Designing a nanobody against a clam lysozyme

The surface this nanobody covers on the invertebrate-type lysozyme of Ruditapes philippinarum spans helices, short strands and the loops between them. It mixes charged and aromatic side chains with stretches of exposed backbone. Every structure and binding effect described here is computed, and none is measured.

Target sequence: FAPGMVSQKCLLCMCKLESGGCKPIGCRMDVGSLSCGYFQIKQPYWIDCGKPGKDWKSCSNDINCSSKCVQQYMKRYATHYRCPLNCEGFAREHNGGPNGCHSSRTLKYWELLQKIPGCKGVKFS

Starting nanobody: EVQLVESGGGVVQPGGSLRLSCAASGFTISDYGMYWYRQAAGIERELIATINPEGDKYYVDSVKGRFTISRDNSENTMYLQMNSLRAEDTGLYYCARSSPGKGGYGYWGQGTLVTVSS

Computed backbone of the complex, before any changes:
């Protein structure tokens, strides 16, 4: 994965949760719009992370481009909204958008992430 | 409860203008990325414009220079000003606050119909 604020272990856990084993699964309909690739990135997320790569869909299905997008999204929004700079803060921000790390609605996402084999205790990495 | 209600759609001639509104309740509109999508018959919804919490705006190439996204935080309302309308702009227009993640909290309005006909 691309380097940045989010640890490699945290990115792996998010990747496994989002694509069911960290896979380039293409685009799937999710609540009325497409989510694509390893991290199930929607087009607005890709725009907000600075539009890395050739386009949204190809970037989302490339492990290095999509993880770079996650890193840049967190640098922009997790720091701005004063999320905890740990895997819980980043995972909840990824799930809930710009203020997602403070929303009770993202707690279930964080619980599911920690149930992935090897992801218990990832908060501290 | 999060709700989004679009209004302002209608029938307009090519070259005409419309202003769409998206009234939000149950959340503060300036805390989230807000989006306009449109859907022509038989096609998947396409993103057309975004406004992020910082006020940065994005437009797809097909509408850039003709459409303007804005918001009024005191009214908790987002707008889409559509100028120089073309037949290909015909479709159902949705406002959205979508989650970036799997199984997220994507919230959509019911849509407002825009018909551009000569």
């Amino acid at each position: 994965f691309a380097p940045g604020m989010v640890s490699q272990k945290c990115l792996l856990c998010m990747c496994k949760l989002e694509s069911g084993g960290c896979k380039p699964i293409g685009c799937r309909m999710d609540v009325g719009s497409l989510s694509c690739g390893y991290f199930q990135i929607k087009q607005p997320y890709w725009i907000d992370c600075g539009k890395p790569g050739k386009d949204w869909k190809s970037c989302s299905n490339d492990i290095n481009c999509s993880s770079k997008c996650v890193q840049q999204y967190m640098k922009r929004y997790a720091t701005h909204y004063r999320c905890p700079l740990n895997c819980e803060g980043f995972a909840r921000e990824h799930n809930g958008g710009p203020n997602g790390c403070h929303s009770s609605r993202t707690l279930k996402y964080w619980e599911l992430l920690q149930k992935i084999p090897g992801c218990k205790g990832v908060k501290f990495s | 409860e999060v709700q989004l209600v679009e209004s302002g759609g209608g029938v307009v001639q090519p070259g005409g203008s419309l202003r769409l509104s998206c009234a939000a309740s149950g959340f503060t509109i300036s805390d989230y990325g807000m989006y306009w999508y449109r859907q022509a018959a038989g096609i998947e919804r396409e993103l057309i414009a975004t406004i992020n919490p910082e006020g940065d705006k994005y437009y797809v190439d097909s509408v850039k220079g003709r459409f303007t996204i804005s918001r009024d935080n005191s009214e908790n309302t987002m707008y889409l000003q559509m100028n120089s309308l073309r037949a290909e702009d015909t479709g159902l227009y949705y406002c959205a606050r979508s989650s970036p993640g799997k199984g997220g909290y994507g919230y959509w309005g019911q849509g407002t119909l825009v018909t551009v006909s000569s």

Numbering runs sequentially along each chain, without an antibody scheme. Edits are always in the binder, and each mutant is built from and compared with the current lead, the best design so far.

1. S98I/Y105E changes two residues in CDR3, the third binding loop. The starting design has no reliable placement on the target, so their contacts are unknown. What would you anticipate for binding? Prediction: a large improvement. Ile98 rests against target Lys42, and the binder's Glu105 forms a salt bridge with the target's Arg105. Nonpolar contact and charge pairing may both help, though their shares cannot be separated. This mutant becomes the current lead.

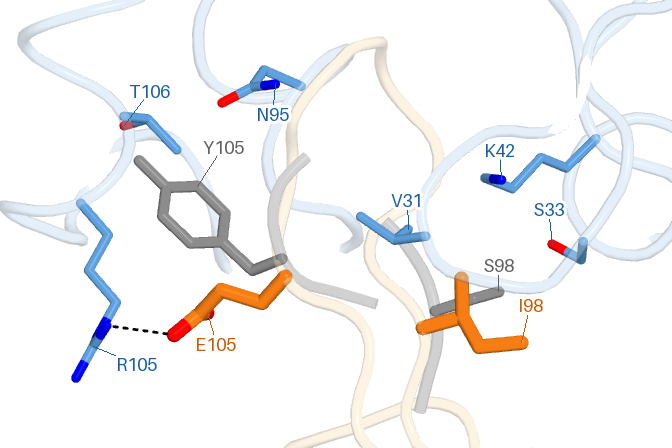
S98I/Y105E near target Lys42 and Arg105, with old side chains gray, new ones orange and target residues blue. In every panel, a dashed line is a polar contact in that particular model; only those that persist from model to model count as bonds in the text.

2. G101S replaces a CDR3 glycine whose backbone hydrogen-bonds to target His94 and Asn95. Would a colleague be justified in expecting poorer binding? Prediction: no, it binds slightly more strongly. Ser101 lies against His94 and hydrogen-bonds to its backbone and to target Glu18. A small hydroxyl group seems to suit this polar spot, and the edit is kept.

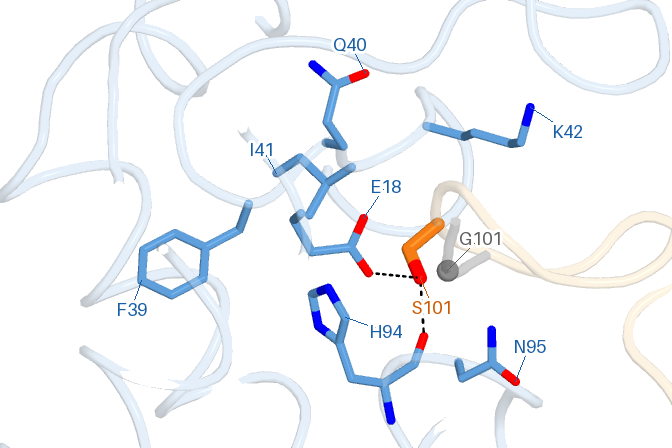
G101S with target Glu18, His94 and Asn95.

3. P53L/Y58L/S101I/E105D spans two loops. In CDR2, Pro53 touches target Pro98, and Tyr58 meets target Ile47 and Lys51. In CDR3, Ser101 bonds to target Glu18 and His94, and Glu105 pairs with target Arg105. Is this a help, a hindrance or neither? Prediction: a large hindrance. The binder can no longer be placed reliably. Losing the serine's hydrogen bonds may contribute, but no single edit can be blamed. The current lead stands.

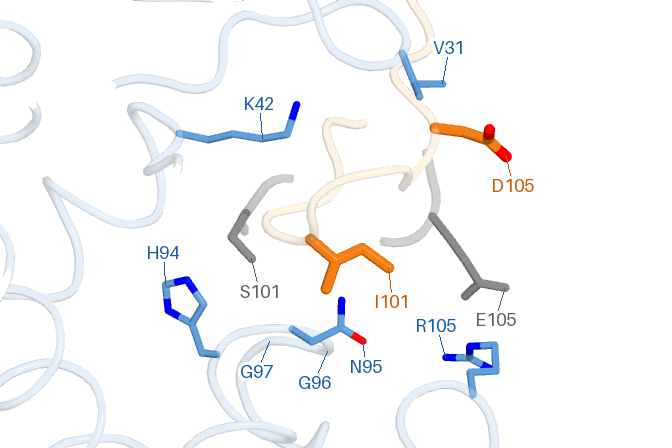
S101I and E105D with target His94, Asn95 and Arg105.

4. P53I/E54F/P100G/K102Y alters the same loops. On the target, Pro98 is touched by binder Pro53, His80 by Glu54, Lys42, Tyr45 and the Asn95 loop by Pro100, and Glu18, Asp30 and Gln40 by Lys102. Does this mutant bind more tightly? Prediction: yes, slightly. Ile53 and Phe54 together cover target Arg76, Tyr77, His80 and Tyr81. Gly100 makes backbone bonds with target Lys42 and Asn95, while Tyr102 spreads across target Arg28, Asp30, Ser35 and Gln40. Broader packing plausibly explains the gain, and all four edits carry forward.

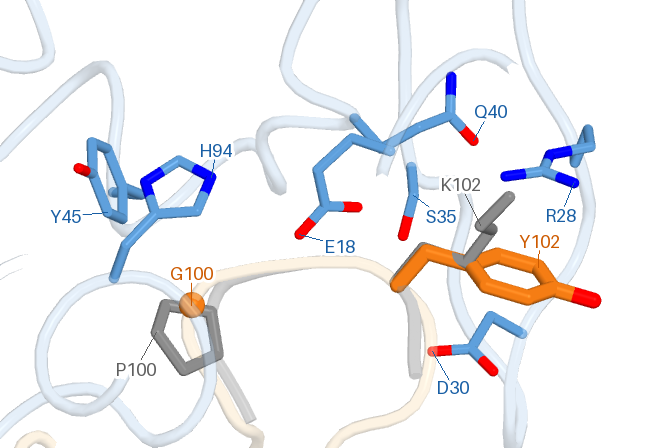
P100G and K102Y with target Arg28, Asp30, Gln40 and Tyr45.

5. Y35N shrinks a CDR1 tyrosine that leans on target Pro44. Does it raise, lower or preserve binding? Prediction: it roughly preserves it. Asn35 only grazes the proline, suggesting that the ring's contact matters little. The edit is not kept.

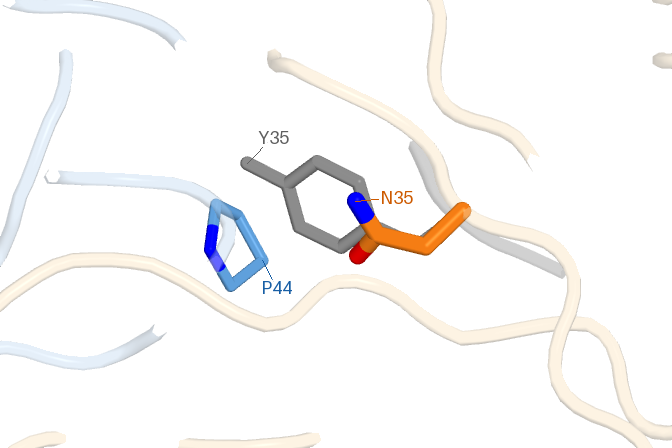
Y35N beside target Pro44.

6. I98Y enlarges the CDR3 residue that sits against target Lys42 and Pro44. Is the effect on affinity positive, negative or null? Prediction: strongly negative. Tyr98 reaches target Pro44, Tyr45, Gly97 and Pro98, but binder Gly100 loses its backbone bonds to target Lys42 and Asn95. The bulky ring probably gains its contacts by shifting the loop out of position. Ile98 stays.

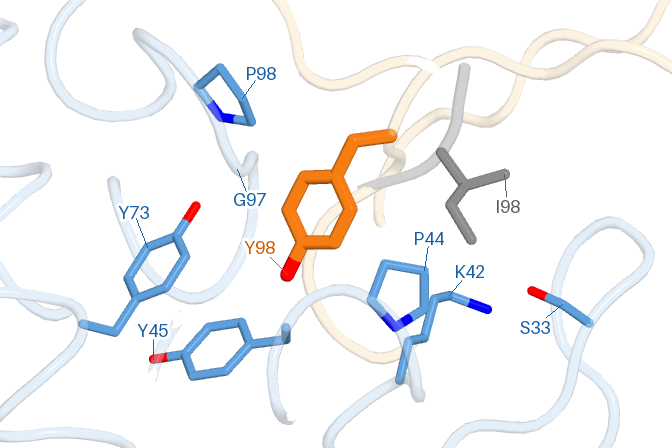
I98Y among target Lys42, Pro44, Tyr45 and Pro98.

7. G106E puts an acidic side chain on a CDR3 glycine that just brushes target Val31. What outcome would you expect? Prediction: a slight improvement. Glu106 forms a salt bridge with target Lys42 and hydrogen-bonds to the target backbone from Val31 to Ser33, as well as to that serine's side chain. The nearby negative charge of target Asp30 may limit the benefit. This mutant becomes the current lead.

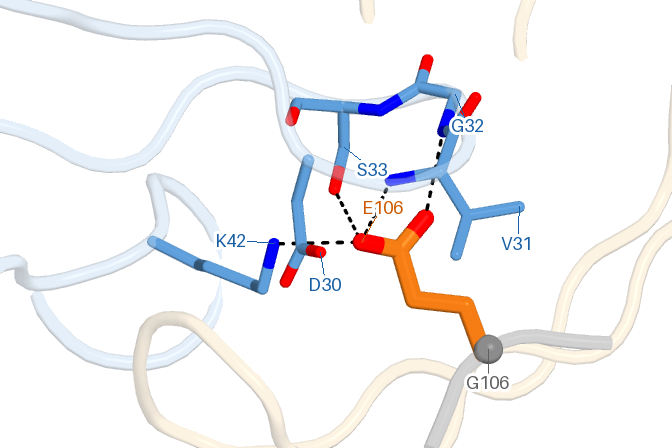
G106E with target Asp30, Val31, Gly32, Ser33 and Lys42.

8. G103K replaces a CDR3 glycine that bonds through its backbone to target Asp30. Is it true, as a colleague might suspect, that binding suffers? Prediction: no, binding is comparable. Lys103 keeps that bond but forms no salt bridge with the aspartate, so its charge apparently adds little. Gly103 stays.

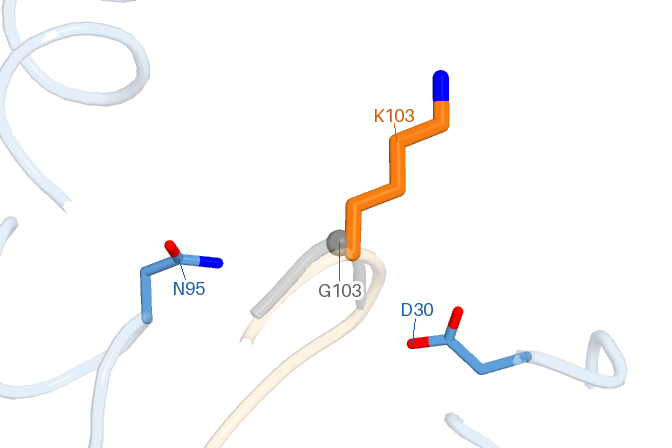
G103K near target Asp30 and Asn95.

9. D31V swaps out a CDR1 aspartate whose backbone bonds to target Tyr81. What is your verdict: help, hindrance or neither? Prediction: neither, really. Val31 retains the bond and adds contact with target Tyr81 and Asn99, seemingly too little to matter. The current lead is unchanged.

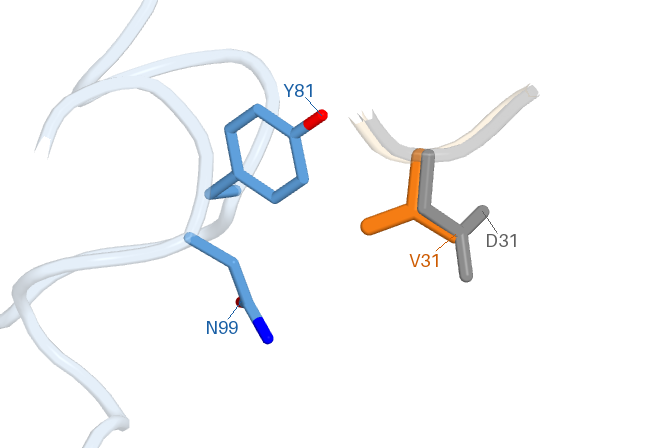
D31V beside target Tyr81 and Asn99.

10. E105Y restores the starting tyrosine in place of the glutamate paired with target Arg105. Is binding tighter than for the current lead? Prediction: no, it is essentially unchanged. The salt bridge goes, but Tyr105 still lies against the arginine, and binder Tyr107 gains a hydrogen bond to it. The charge pair therefore looks dispensable in this design. Glu105 stays.

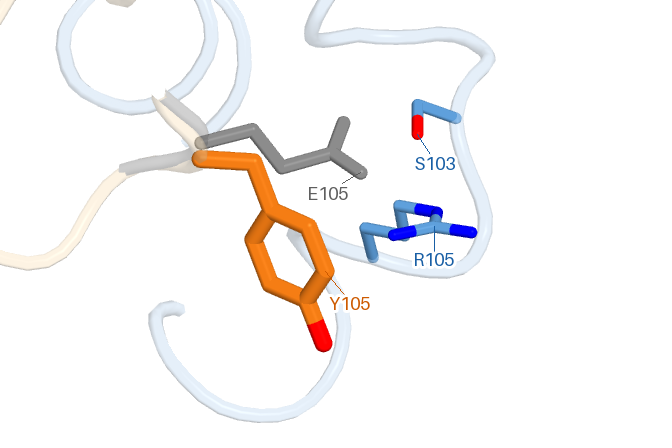
E105Y with target Ser103 and Arg105.

11. I53P/S101G/Y102K/E105Y returns four positions to their starting residues. Ile53 contacts target Tyr77, His80 and Tyr81, and Ser101 bonds to target Glu18, His94 and Asn95. Tyr102 covers the patch around target Asp30, and Glu105 pairs with target Arg105. Is binding raised, lowered or preserved? Prediction: greatly lowered. Pro53 loses target His80 and Tyr81, Gly101 keeps only its backbone bond to target His94, and Lys102 leaves its patch for target Glu18. Since E105Y alone is tolerated, the other three edits probably account for the loss between them. None is kept.

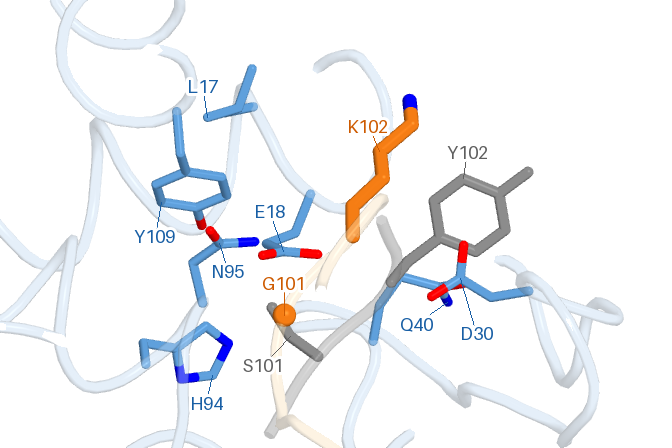
S101G and Y102K with target Glu18, Asp30, Gln40 and His94.

12. E105F offers a nonpolar ring where glutamate forms its salt bridge with target Arg105. Is the effect positive, negative or null? Prediction: about null. Phe105 contacts target Gly96 and Arg105, again suggesting that packing can stand in for charge here. The current lead holds.

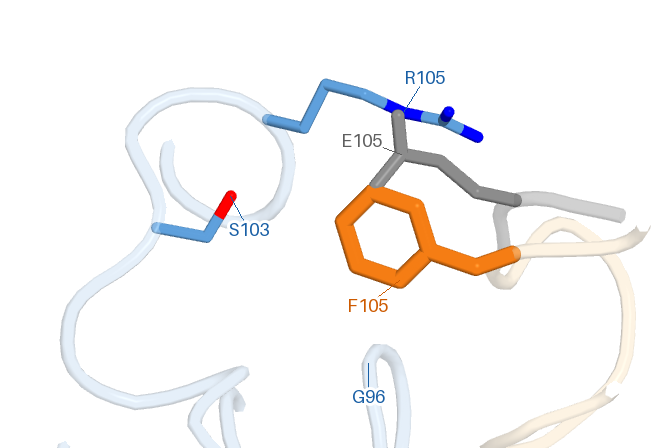
E105F with target Gly96, Ser103 and Arg105.

13. Y102R replaces the CDR3 ring lying across target Arg28, Asp30, Ser35 and Gln40. What would you anticipate? Prediction: a decline. Arg102 keeps target Asp30 and Gln40 and bonds to the backbone of target Leu17 and Glu18, but gives up Arg28 and Ser35. A flexible, positive side chain seems a poor substitute for the ring, in keeping with the lysine-bearing designs. Tyr102 stays.

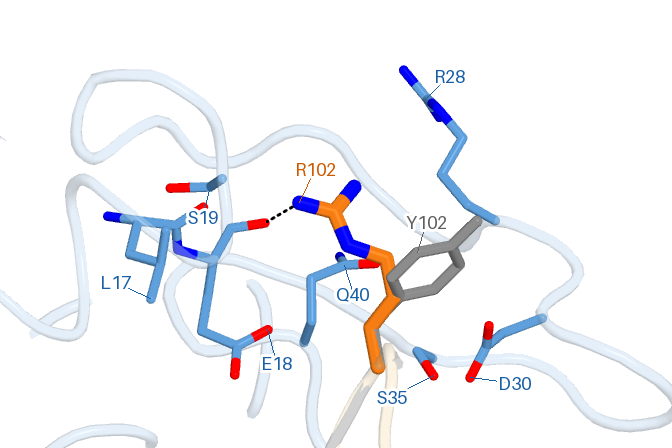
Y102R among target Leu17, Glu18, Arg28, Asp30, Ser35 and Gln40.

14. Y35I puts a branched side chain where the CDR1 tyrosine meets target Pro44. Would you agree with a colleague who expects weaker binding? Prediction: no, binding is comparable. Ile35 maintains the proline contact, and with asparagine also tolerated, this position appears permissive. The edit is not kept.

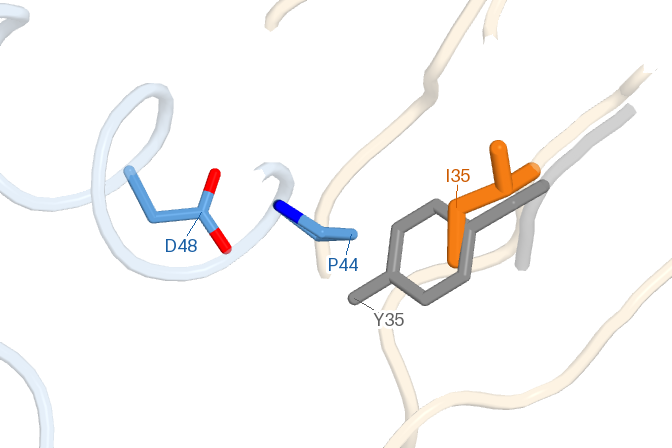
Y35I near target Pro44 and Asp48.

The best design overall is mutant 7, which carries P53I/E54F/S98I/P100G/G101S/K102Y/Y105E/G106E. It has a confidently modelled interface and is predicted to bind far better than the start.

Final sequence: EVQLVESGGGVVQPGGSLRLSCAASGFTISDYGMYWYRQAAGIERELIATINIFGDKYYVDSVKGRFTISRDNSENTMYLQMNSLRAEDTGLYYCARISGSYGGEEYWGQGTLVTVSS

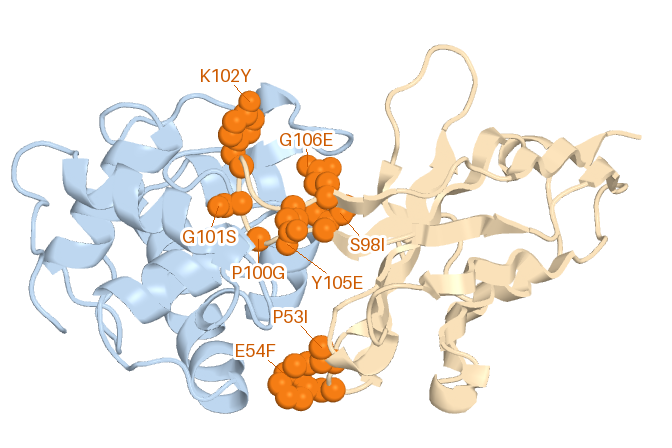
The final complex, with the target pale blue, the binder pale orange and side chains that differ from the start as orange spheres.

What does this target want from a binder? The predictions favor a CDR3 that fits closely along the target's backbone. That means a medium-sized nonpolar residue at 98, a small hydroxyl at 101 for target Glu18, an aromatic ring at 102 for the patch around target Asp30, and an acid at 106 for target Lys42. They also favor Gly100 and hydrophobic residues at 53 and 54 against the helix bearing target Tyr77, though that evidence comes only from combined edits.

Binder positions 31, 35, 103 and 105 tolerate the single substitutions tried. The changes to avoid are a bulky ring at 98, a long positive side chain at 102, and combinations that strip the hydroxyl from 101.